Designing a nanobody against Sulfitobacter succinate dehydrogenase

The surface that this nanobody covers on its target, a Sulfitobacter protein annotated as succinate dehydrogenase, is made of helices and loops. It is rich in leucine, proline and other nonpolar residues, and it includes the end of the chain shown, which may be just one domain of the protein.

Target sequence: MIRACLFTAIVALSACAEVQTAADKTGRKAATSAVTEVIAINFPQVPKPLIETFTGCIIDNAAAVEVRELAKASIVGVDDDTVAVVRNVMSRPATQTCLRDRALTSL

Starting nanobody: QLQLVESGGGLVQAGGSMRLSCAASRNISNYIVGWHRQAPGKQRELVAKIILVLTSYADSVKGRFTISRDNTKNTVYLQMNSLKVEDTAVYYCAAQRPGEEEVYWGQGTQVTVSS

Computed backbone of the complex, before any changes:
Amino acid sequence: MIRACLFTAIVALSACAEVQTAADKTGRKAATSAVTEVIAINFPQVPKPLIETFTGCIIDNAAAVEVRELAKASIVGVDDDTVAVVRNVMSRPATQTCLRDRALTSL
Amino acid sequence: QLQLVESGGGLVQAGGSMRLSCAASRNISNYIVGWHRQAPGKQRELVAKIILVLTSYADSVKGRFTISRDNTKNTVYLQMNSLKVEDTAVYYCAAQRPGEEEVYWGQGTQVTVSS
């Protein structure tokens, strides 16, 4: 009886952790889609080959709450608030460093 | 074919300032543009590079040199302040489209810093 309860609890905890990990991956993929759209439309000066770089740097330097907001935007639609989140994350020193390191790779 | 022409080099006293220009034969607003230099007996080294508003500098020039551009003139600048004798070199402009391998080079301009 005690062994069965412990086994069930351990399996349940593992399943919850795996579900949370899968949701985090899905959330980051959805956020990537929203950020890509924002950059392509609202930052046309960014050359097309660099859109992935800008998107990656923004996602990598966004807070968890910002990633979730961006993921929601991929479902309900990008709006001015979405663009404001992207601009805010893009202005951060860590994001700017990421962009310099990844966008200035040749020469 | 993209052509790059450097200008603005010459002789300057240590502690002085100088601005180099790199004029392009066509629009380079979406190119990575960089300044390299080669001192006598040394390998060519990157000094500064720019794409959009993003800039990067060699440690030896940080705080003293500033790269900038004027897209209306297809021109990239290197403002060099607090010049040292060790900044003496031929300075080359280079440009490359992101995602492409081809690099376009200028002919170079001599900068000589006297003590």
């Amino acid at each position: 009886m005690i062994r069965a309860c412990l086994f069930t609890a351990i399996v349940a905890l593992s399943a919850c952790a795996e579900v949370q990990t899968a949701a985090d991956k899905t959330g980051r993929k959805a956020a990537t889609s929203a950020v890509t759209e924002v950059i392509a439309i609202n930052f046309p000066q960014v050359p097309k080959p660099l859109i992935e770089t800008f998107t990656g740097c923004i996602i990598d330097n966004a807070a968890a709450v910002e990633v979730r907001e961006l993921a929601k935007a991929s479902i309900v639609g990008v709006d001015d608030d979405t663009v404001a989140v992207v601009r805010n994350v893009m202005s951060r020193p860590a994001t700017q460093t990421c962009l310099r390191d990844r966008a200035l790779t040749s020469l | 074919q993209l052509q790059l022409v450097e200008s603005g080099g010459g002789l300057v006293q240590a502690g002085g300032s100088m601005r180099l220009s790199c004029a392009a034969s066509r629009n380079i607003s979406n190119y990575i543009v960089g300044w390299h230099r080669q001192a006598p007996g040394k390998q060519r080294e990157l000094v500064a590079k720019i794409i959009l508003v993003l800039t990067s500098y060699a440690d030896s020039v940080k705080g003293r040199f500033t790269i900038s551009r004027d897209n209306t003139k297809n021109t990239v600048y290197l403002q060099m302040n607090s010049l040292k004798v060790e900044d003496t070199a031929v300075y080359y402009c280079a440009a490359q489209r992101p995602g492409e391998e081809e690099v376009y080079w200028g002919q170079g301009t001599q900068v000589t810093v006297s003590s």

Residues are numbered sequentially along each chain, not by an antibody scheme, and CDR1, CDR2 and CDR3 are the binder's variable loops. All structures and outcomes here are computed rather than measured, with each effect judged by comparing how predicted interfaces score. Each candidate is made from the running best and compared with it, beginning with the starting nanobody.

What happens when the binder's CDR2 receives the edit L54→H? The result is a predicted loss. The leucine rests against target L99, whereas the histidine variant cannot be placed with confidence. A more polar ring is probably a poorer partner for that aliphatic side chain. The starting design remains the running best.

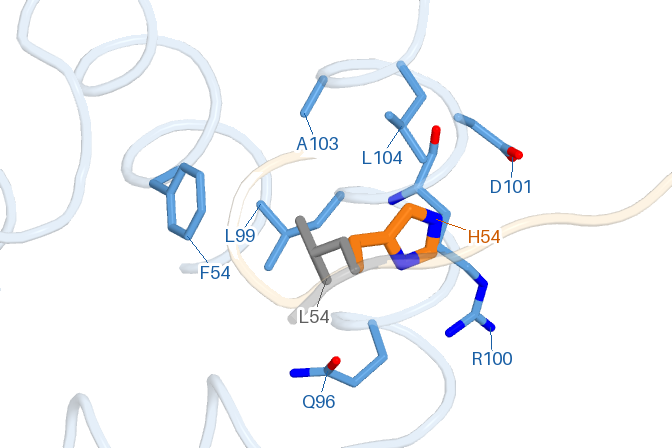
L54→H is overlaid on the earlier pose, with the old side chain in gray, the new one in orange and target residues, including Q96, L99 and R100, in blue. Only one of the repeated predictions is pictured each time, with dashes for its possible hydrogen bonds; a bond that most other predictions lack is treated as absent in the text.

How does A94→V, at the base of the binder's CDR3, fare? It is predicted to be harmless but brings no clear benefit. Valine meets target L107 as alanine does, while binder V103 loses its contact with that leucine. The site seems to accept a little extra bulk without profiting from it, and alanine stays.

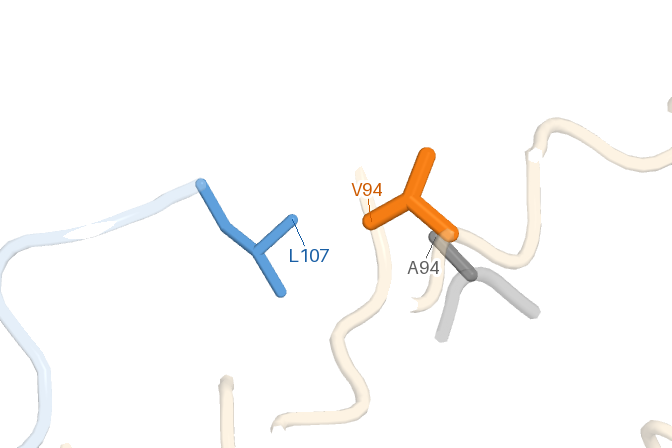
A94→V is shown beside target L107.

What does I51→K in the binder's CDR2 do? This edit is expected to reduce affinity. Isoleucine lies against target L50 and L104, and no reliable arrangement emerges with lysine. A likely reason is the cost of bringing a charge up to leucines, which offer nothing to replace the water it sheds. The edit is dropped.

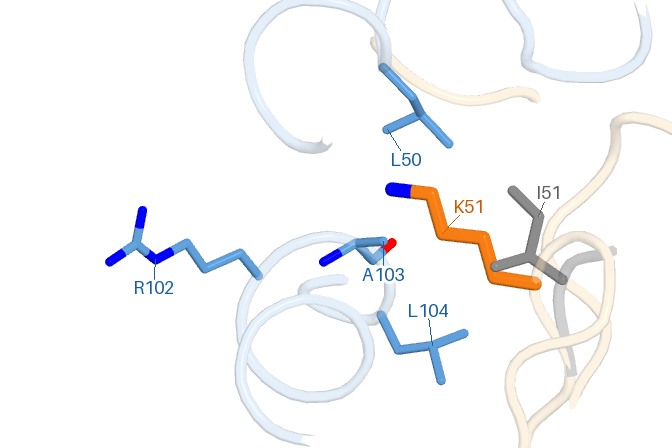
I51→K is superimposed on the earlier pose near target L50, A103 and L104.

Does P98→V in the binder's CDR3 make a difference? Yes, it gives a large predicted gain. Proline touches target L50, and valine keeps that contact while also reaching target P49, although binder I51 no longer meets L50. The branched side chain may cover this nonpolar patch better, or removing the proline ring may let the loop settle differently. This candidate becomes the running best.

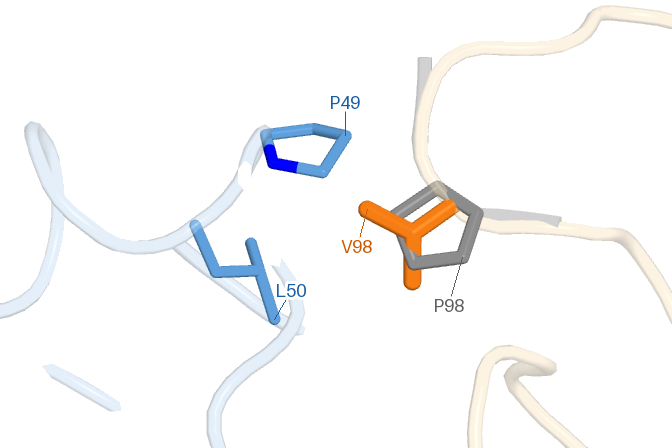
P98→V appears with target P49 and L50.

With V98 in place, what comes of V33→W in the binder's CDR1? It is computed to be strongly unfavorable. Valine only grazes target L107, so lost contact hardly explains the result, and the tryptophan variant has no dependable pose. The large ring may crowd the end of the target or disturb the nanobody's own packing. Valine is retained.

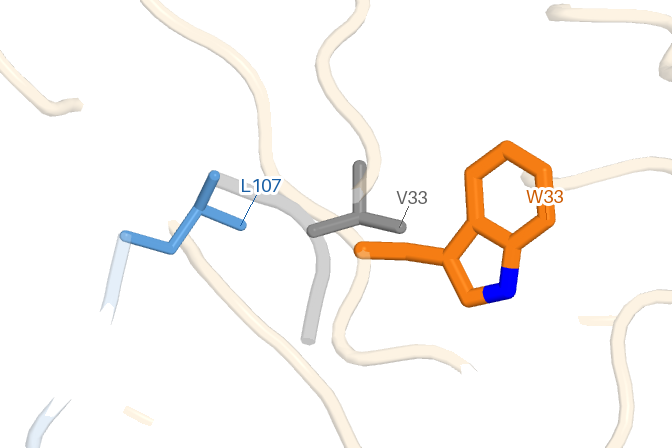
V33→W is drawn next to target L107.

How does the design respond to K49→M in its CDR2? A large predicted loss follows. The binder's lysine hydrogen bonds to the backbone of target L104 and S106 and also leans on L104. Methionine has a similarly long, flexible chain but no amino group to donate to backbone carbonyls. That plausibly accounts for the loss, though the variant's placement is uncertain. The running best is unchanged.

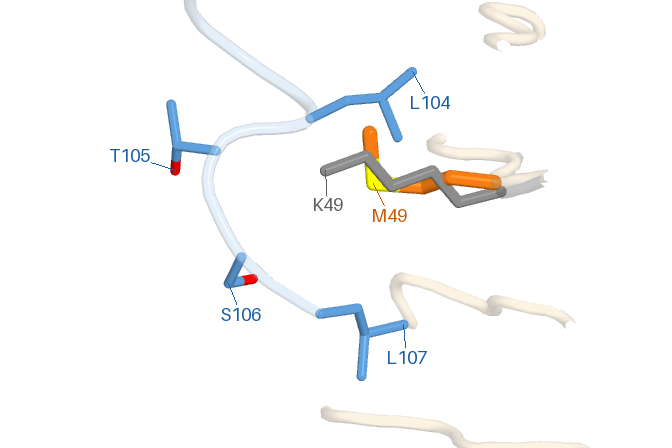
K49→M is laid over the earlier pose alongside target L104, T105, S106 and L107.

What is the effect of I51→Y in the binder's CDR2? The candidate is far inferior by the score and is set aside. In the running best, isoleucine sits against target L104, while tyrosine's contacts cannot be assigned reliably. Taken with the lysine result, this suggests that the position suits a compact nonpolar side chain better than a longer one with a polar tip.

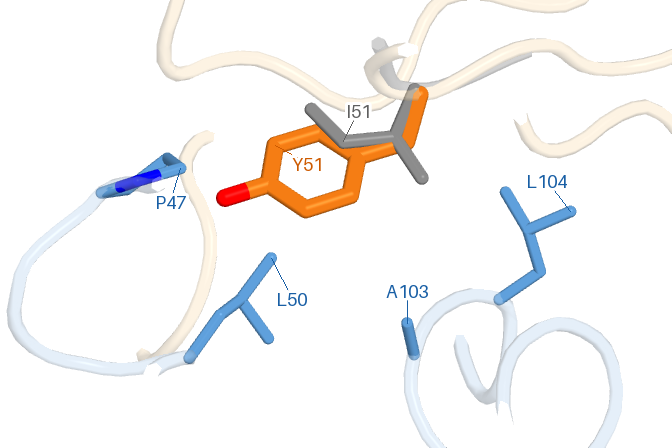
I51→Y is placed on the earlier pose among target P47, L50, A103 and L104.

Where does T55→L, also in the binder's CDR2, leave the design? It is expected to reduce affinity sharply. Threonine only brushes target R100 and L104, and the leucine variant yields no trustworthy pose, so the contacts do not explain a loss this large. Threonine's small size, hydroxyl group or preference for an extended backbone might matter here, and it is kept.

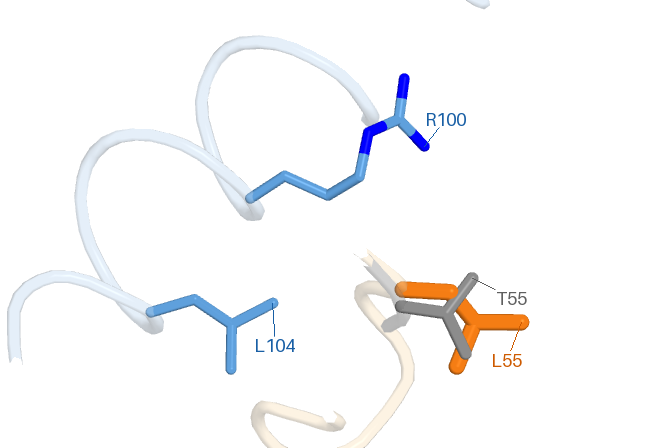
T55→L is overlaid on the earlier pose near target R100 and L104.

What if the binder's CDR2 carries K49→H? The edit is predicted to be very harmful and is discarded. Lysine's hydrogen bonds to the backbone of target L104 and S106 have no confidently modelled replacement. Histidine can donate a hydrogen bond, but it is shorter and usually uncharged, so it probably cannot serve the same carbonyls.

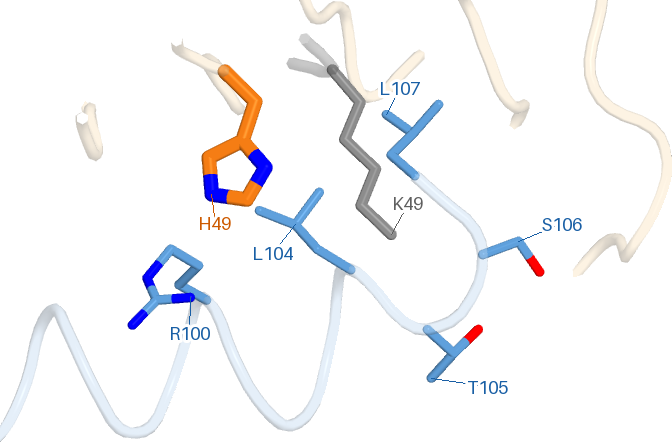
K49→H is shown with target R100 and the stretch from L104 to L107.

Does the swap between isomers I32→L, in the binder's CDR1, matter? It does, with a large predicted loss. Isoleucine nestles against target L104 and L107, but with leucine the binding geometry is unresolved. Because the two have the same size and similar hydrophobicity, the place where the side chain branches is the likely cause. Isoleucine stays.

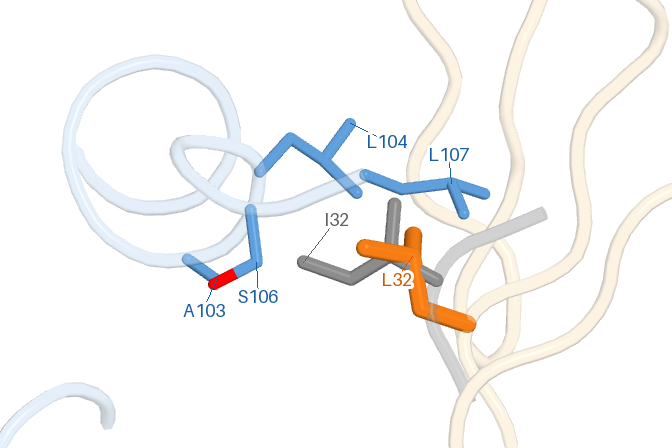
I32→L appears near target A103, L104, S106 and L107.

How does A94→Y in the binder's CDR3 compare with the running best? It is much inferior by the score and is not adopted. Alanine makes only glancing contact with target L107 in this design, and the tyrosine variant cannot be positioned reliably. Since valine is tolerated in the starting design, a reasonable inference is that there is room near L107 for a small side chain but not for an aromatic ring.

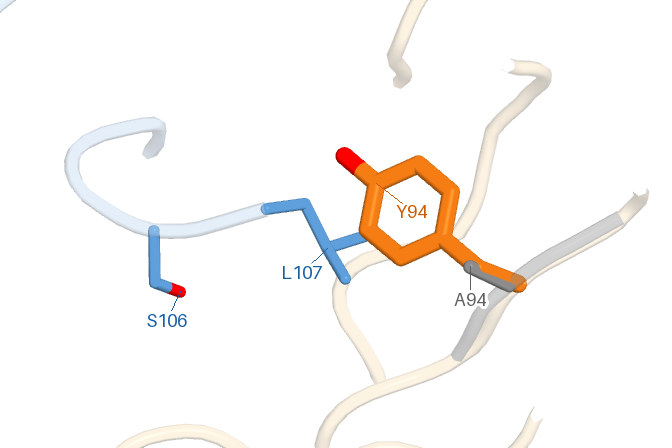
A94→Y is superimposed on the earlier pose beside target S106 and L107.

What follows from L52→E in the binder's CDR2? The change is computed to be highly unfavorable. Leucine fits against target Q45, V46, P47 and F54, a largely nonpolar patch, and the prediction offers no firm placement with glutamate. Burying a carboxylate there without a positive partner would presumably be costly. The running best keeps its leucine.

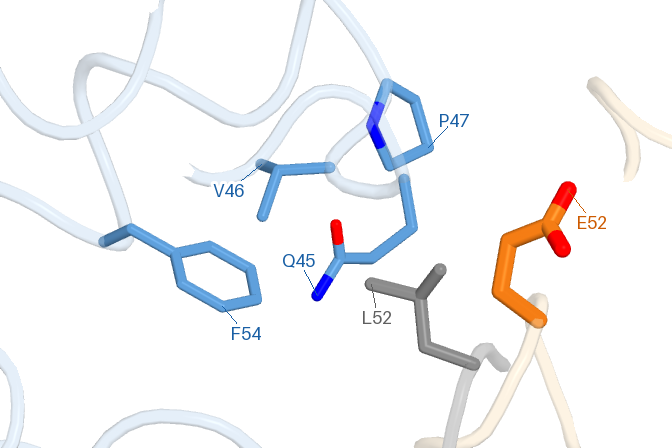
L52→E is drawn with target Q45, V46, P47 and F54.

How does K49→L in the binder's CDR2 turn out? It is expected to reduce affinity greatly, so lysine remains. Leucine's side chain cannot hydrogen bond to the backbone of target L104 and S106, and the variant's pose is uncertain. The results for methionine, histidine and leucine together suggest that this site depends on a long side chain ending in a charged donor.

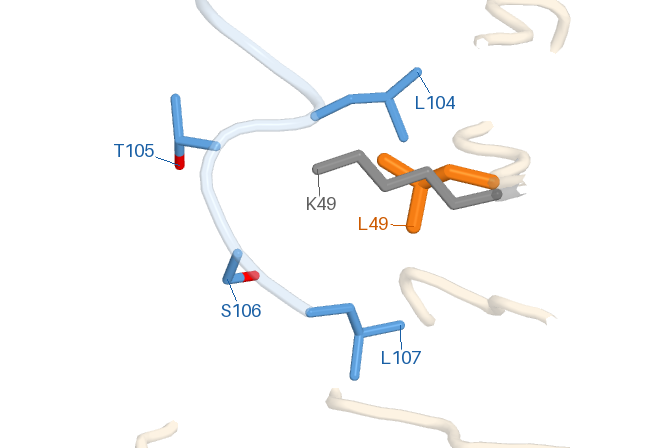
K49→L is set on the earlier pose next to target L104, T105, S106 and L107.

What does N30→D in the binder's CDR1 bring? It is predicted to be helpful. Asparagine and aspartate both lie against target P47, so the contacts leave the gain unexplained. The two are nearly the same shape, which points tentatively to an effect of the negative charge or of loop conformation. D30 joins V98 in the running best.

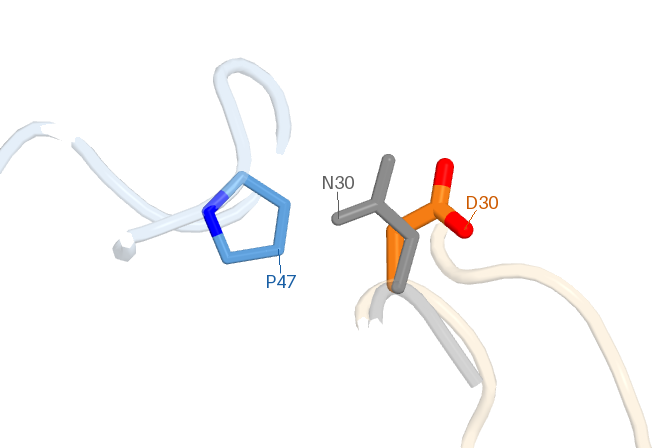
N30→D is shown beside target P47.

What happens with V53→W in the binder's CDR2? This edit is expected to enhance affinity greatly. Valine has no consistent contact with the target, whereas tryptophan settles against target F54 and M90 and hydrogen bonds to target Q96. An indole suits such a site because it combines a broad nonpolar face with an NH donor.

Elsewhere, binder I51 gains contact with target A103, binder A94 closes up against target L107, and binder T55 forms a backbone hydrogen bond to target R100. Part of the benefit may therefore come from closer seating of the whole interface. The edit is carried forward.

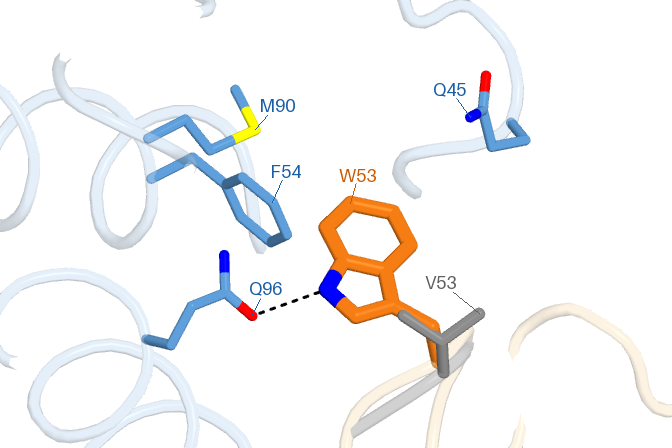
V53→W appears among target Q45, F54, M90 and Q96.

Next to that tryptophan, how does the binder's L54→Y fare? The outcome is a large predicted loss. Leucine touches target L99, while tyrosine lies against target Q96, L99 and R100 and hydrogen bonds to that glutamine. Binder W53 also picks up target Q45, and the binder's own Q96 gains a hydrogen bond to the backbone of target L107.

However, binder L52 loses target Q45 and V46, and W53 loses target M90. The added contacts apparently fail to make up for the disturbed packing. As histidine is also unfavorable here, the position seems to prefer leucine to a polar ring, and L54 stays.

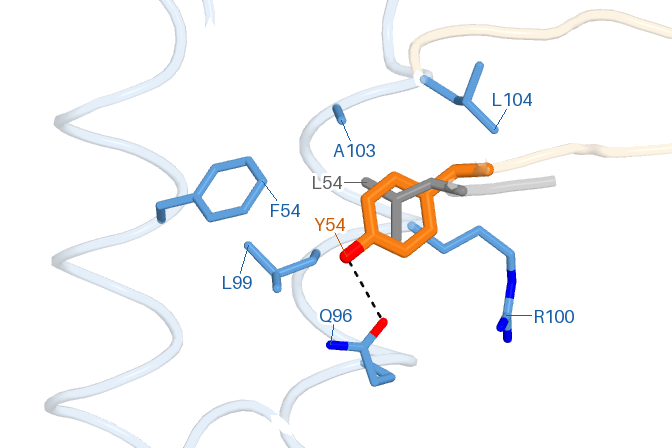
L54→Y is drawn with target F54, Q96, L99 and R100.

What is the result of S56→G in the binder's CDR2? It is computed to be about neutral. Serine skims target R100 and L104, and glycine skims only L104. The backbone hydrogen bond from binder T55 to target R100 disappears as well, suggesting that neither it nor the serine side chain is decisive. With no clear gain, the running best stands.

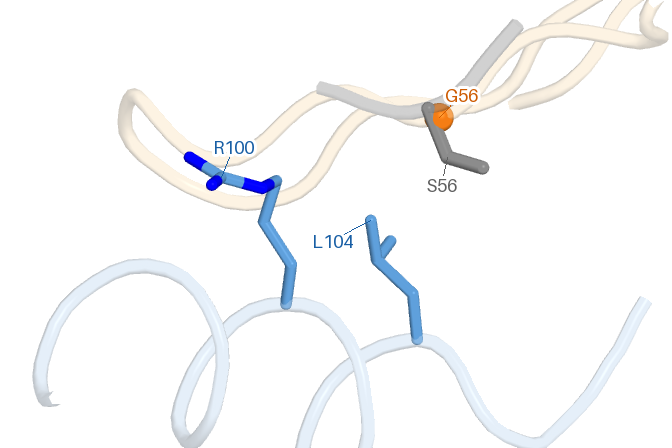
S56→G is shown near target R100 and L104.

The best design overall carries N30→D, V53→W and P98→V. It is far superior to the start by the score, and its interface is predicted with confidence.

Final nanobody: QLQLVESGGGLVQAGGSMRLSCAASRNISDYIVGWHRQAPGKQRELVAKIILWLTSYADSVKGRFTISRDNTKNTVYLQMNSLKVEDTAVYYCAAQRVGEEEVYWGQGTQVTVSS

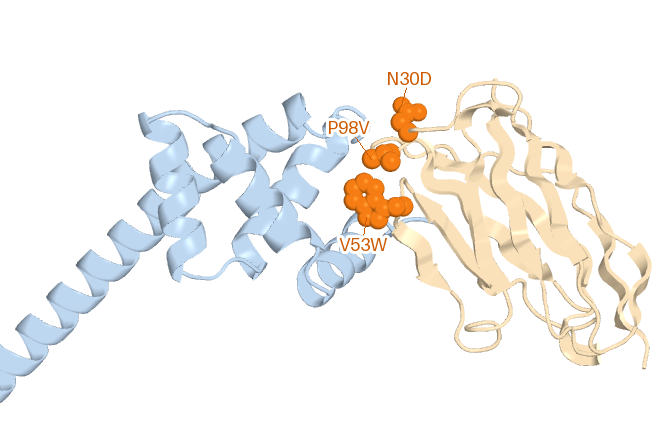
The whole final complex shows the target in pale blue and the binder in pale orange, with orange spheres for the side chains changed by N30→D, V53→W and P98→V.

Against this target, the predictions favor closely fitted nonpolar side chains supported by well-placed hydrogen bonds, with CDR2 carrying much of the interface. In that loop they favor lysine at 49 for the backbone of target L104 and S106, isoleucine at 51 for target A103 and L104, and leucine at 52 for the patch around target V46, P47 and F54. They also favor tryptophan at 53 to reach target F54, M90 and Q96, and leucine at 54 for target L99.

Outside CDR2, the preferred binder residues are valine at 98 against target P49 and L50, and aspartate at 30 beside target P47. Target L107 is surrounded by binder I32, framework H36, A94, Q96 and V103, with that glutamine also hydrogen bonding to target S106. Within this group, the predictions favor isoleucine's particular shape at 32 and a small residue at 94, while the other positions are untested.

The changes to avoid, as modelled, are removing the binder's lysine at 49, putting charge at 51 or 52, placing polar rings at 51 or 54, and introducing bulky side chains at 33, 55 or 94. Added contacts appear most useful when they leave the main nonpolar packing in place.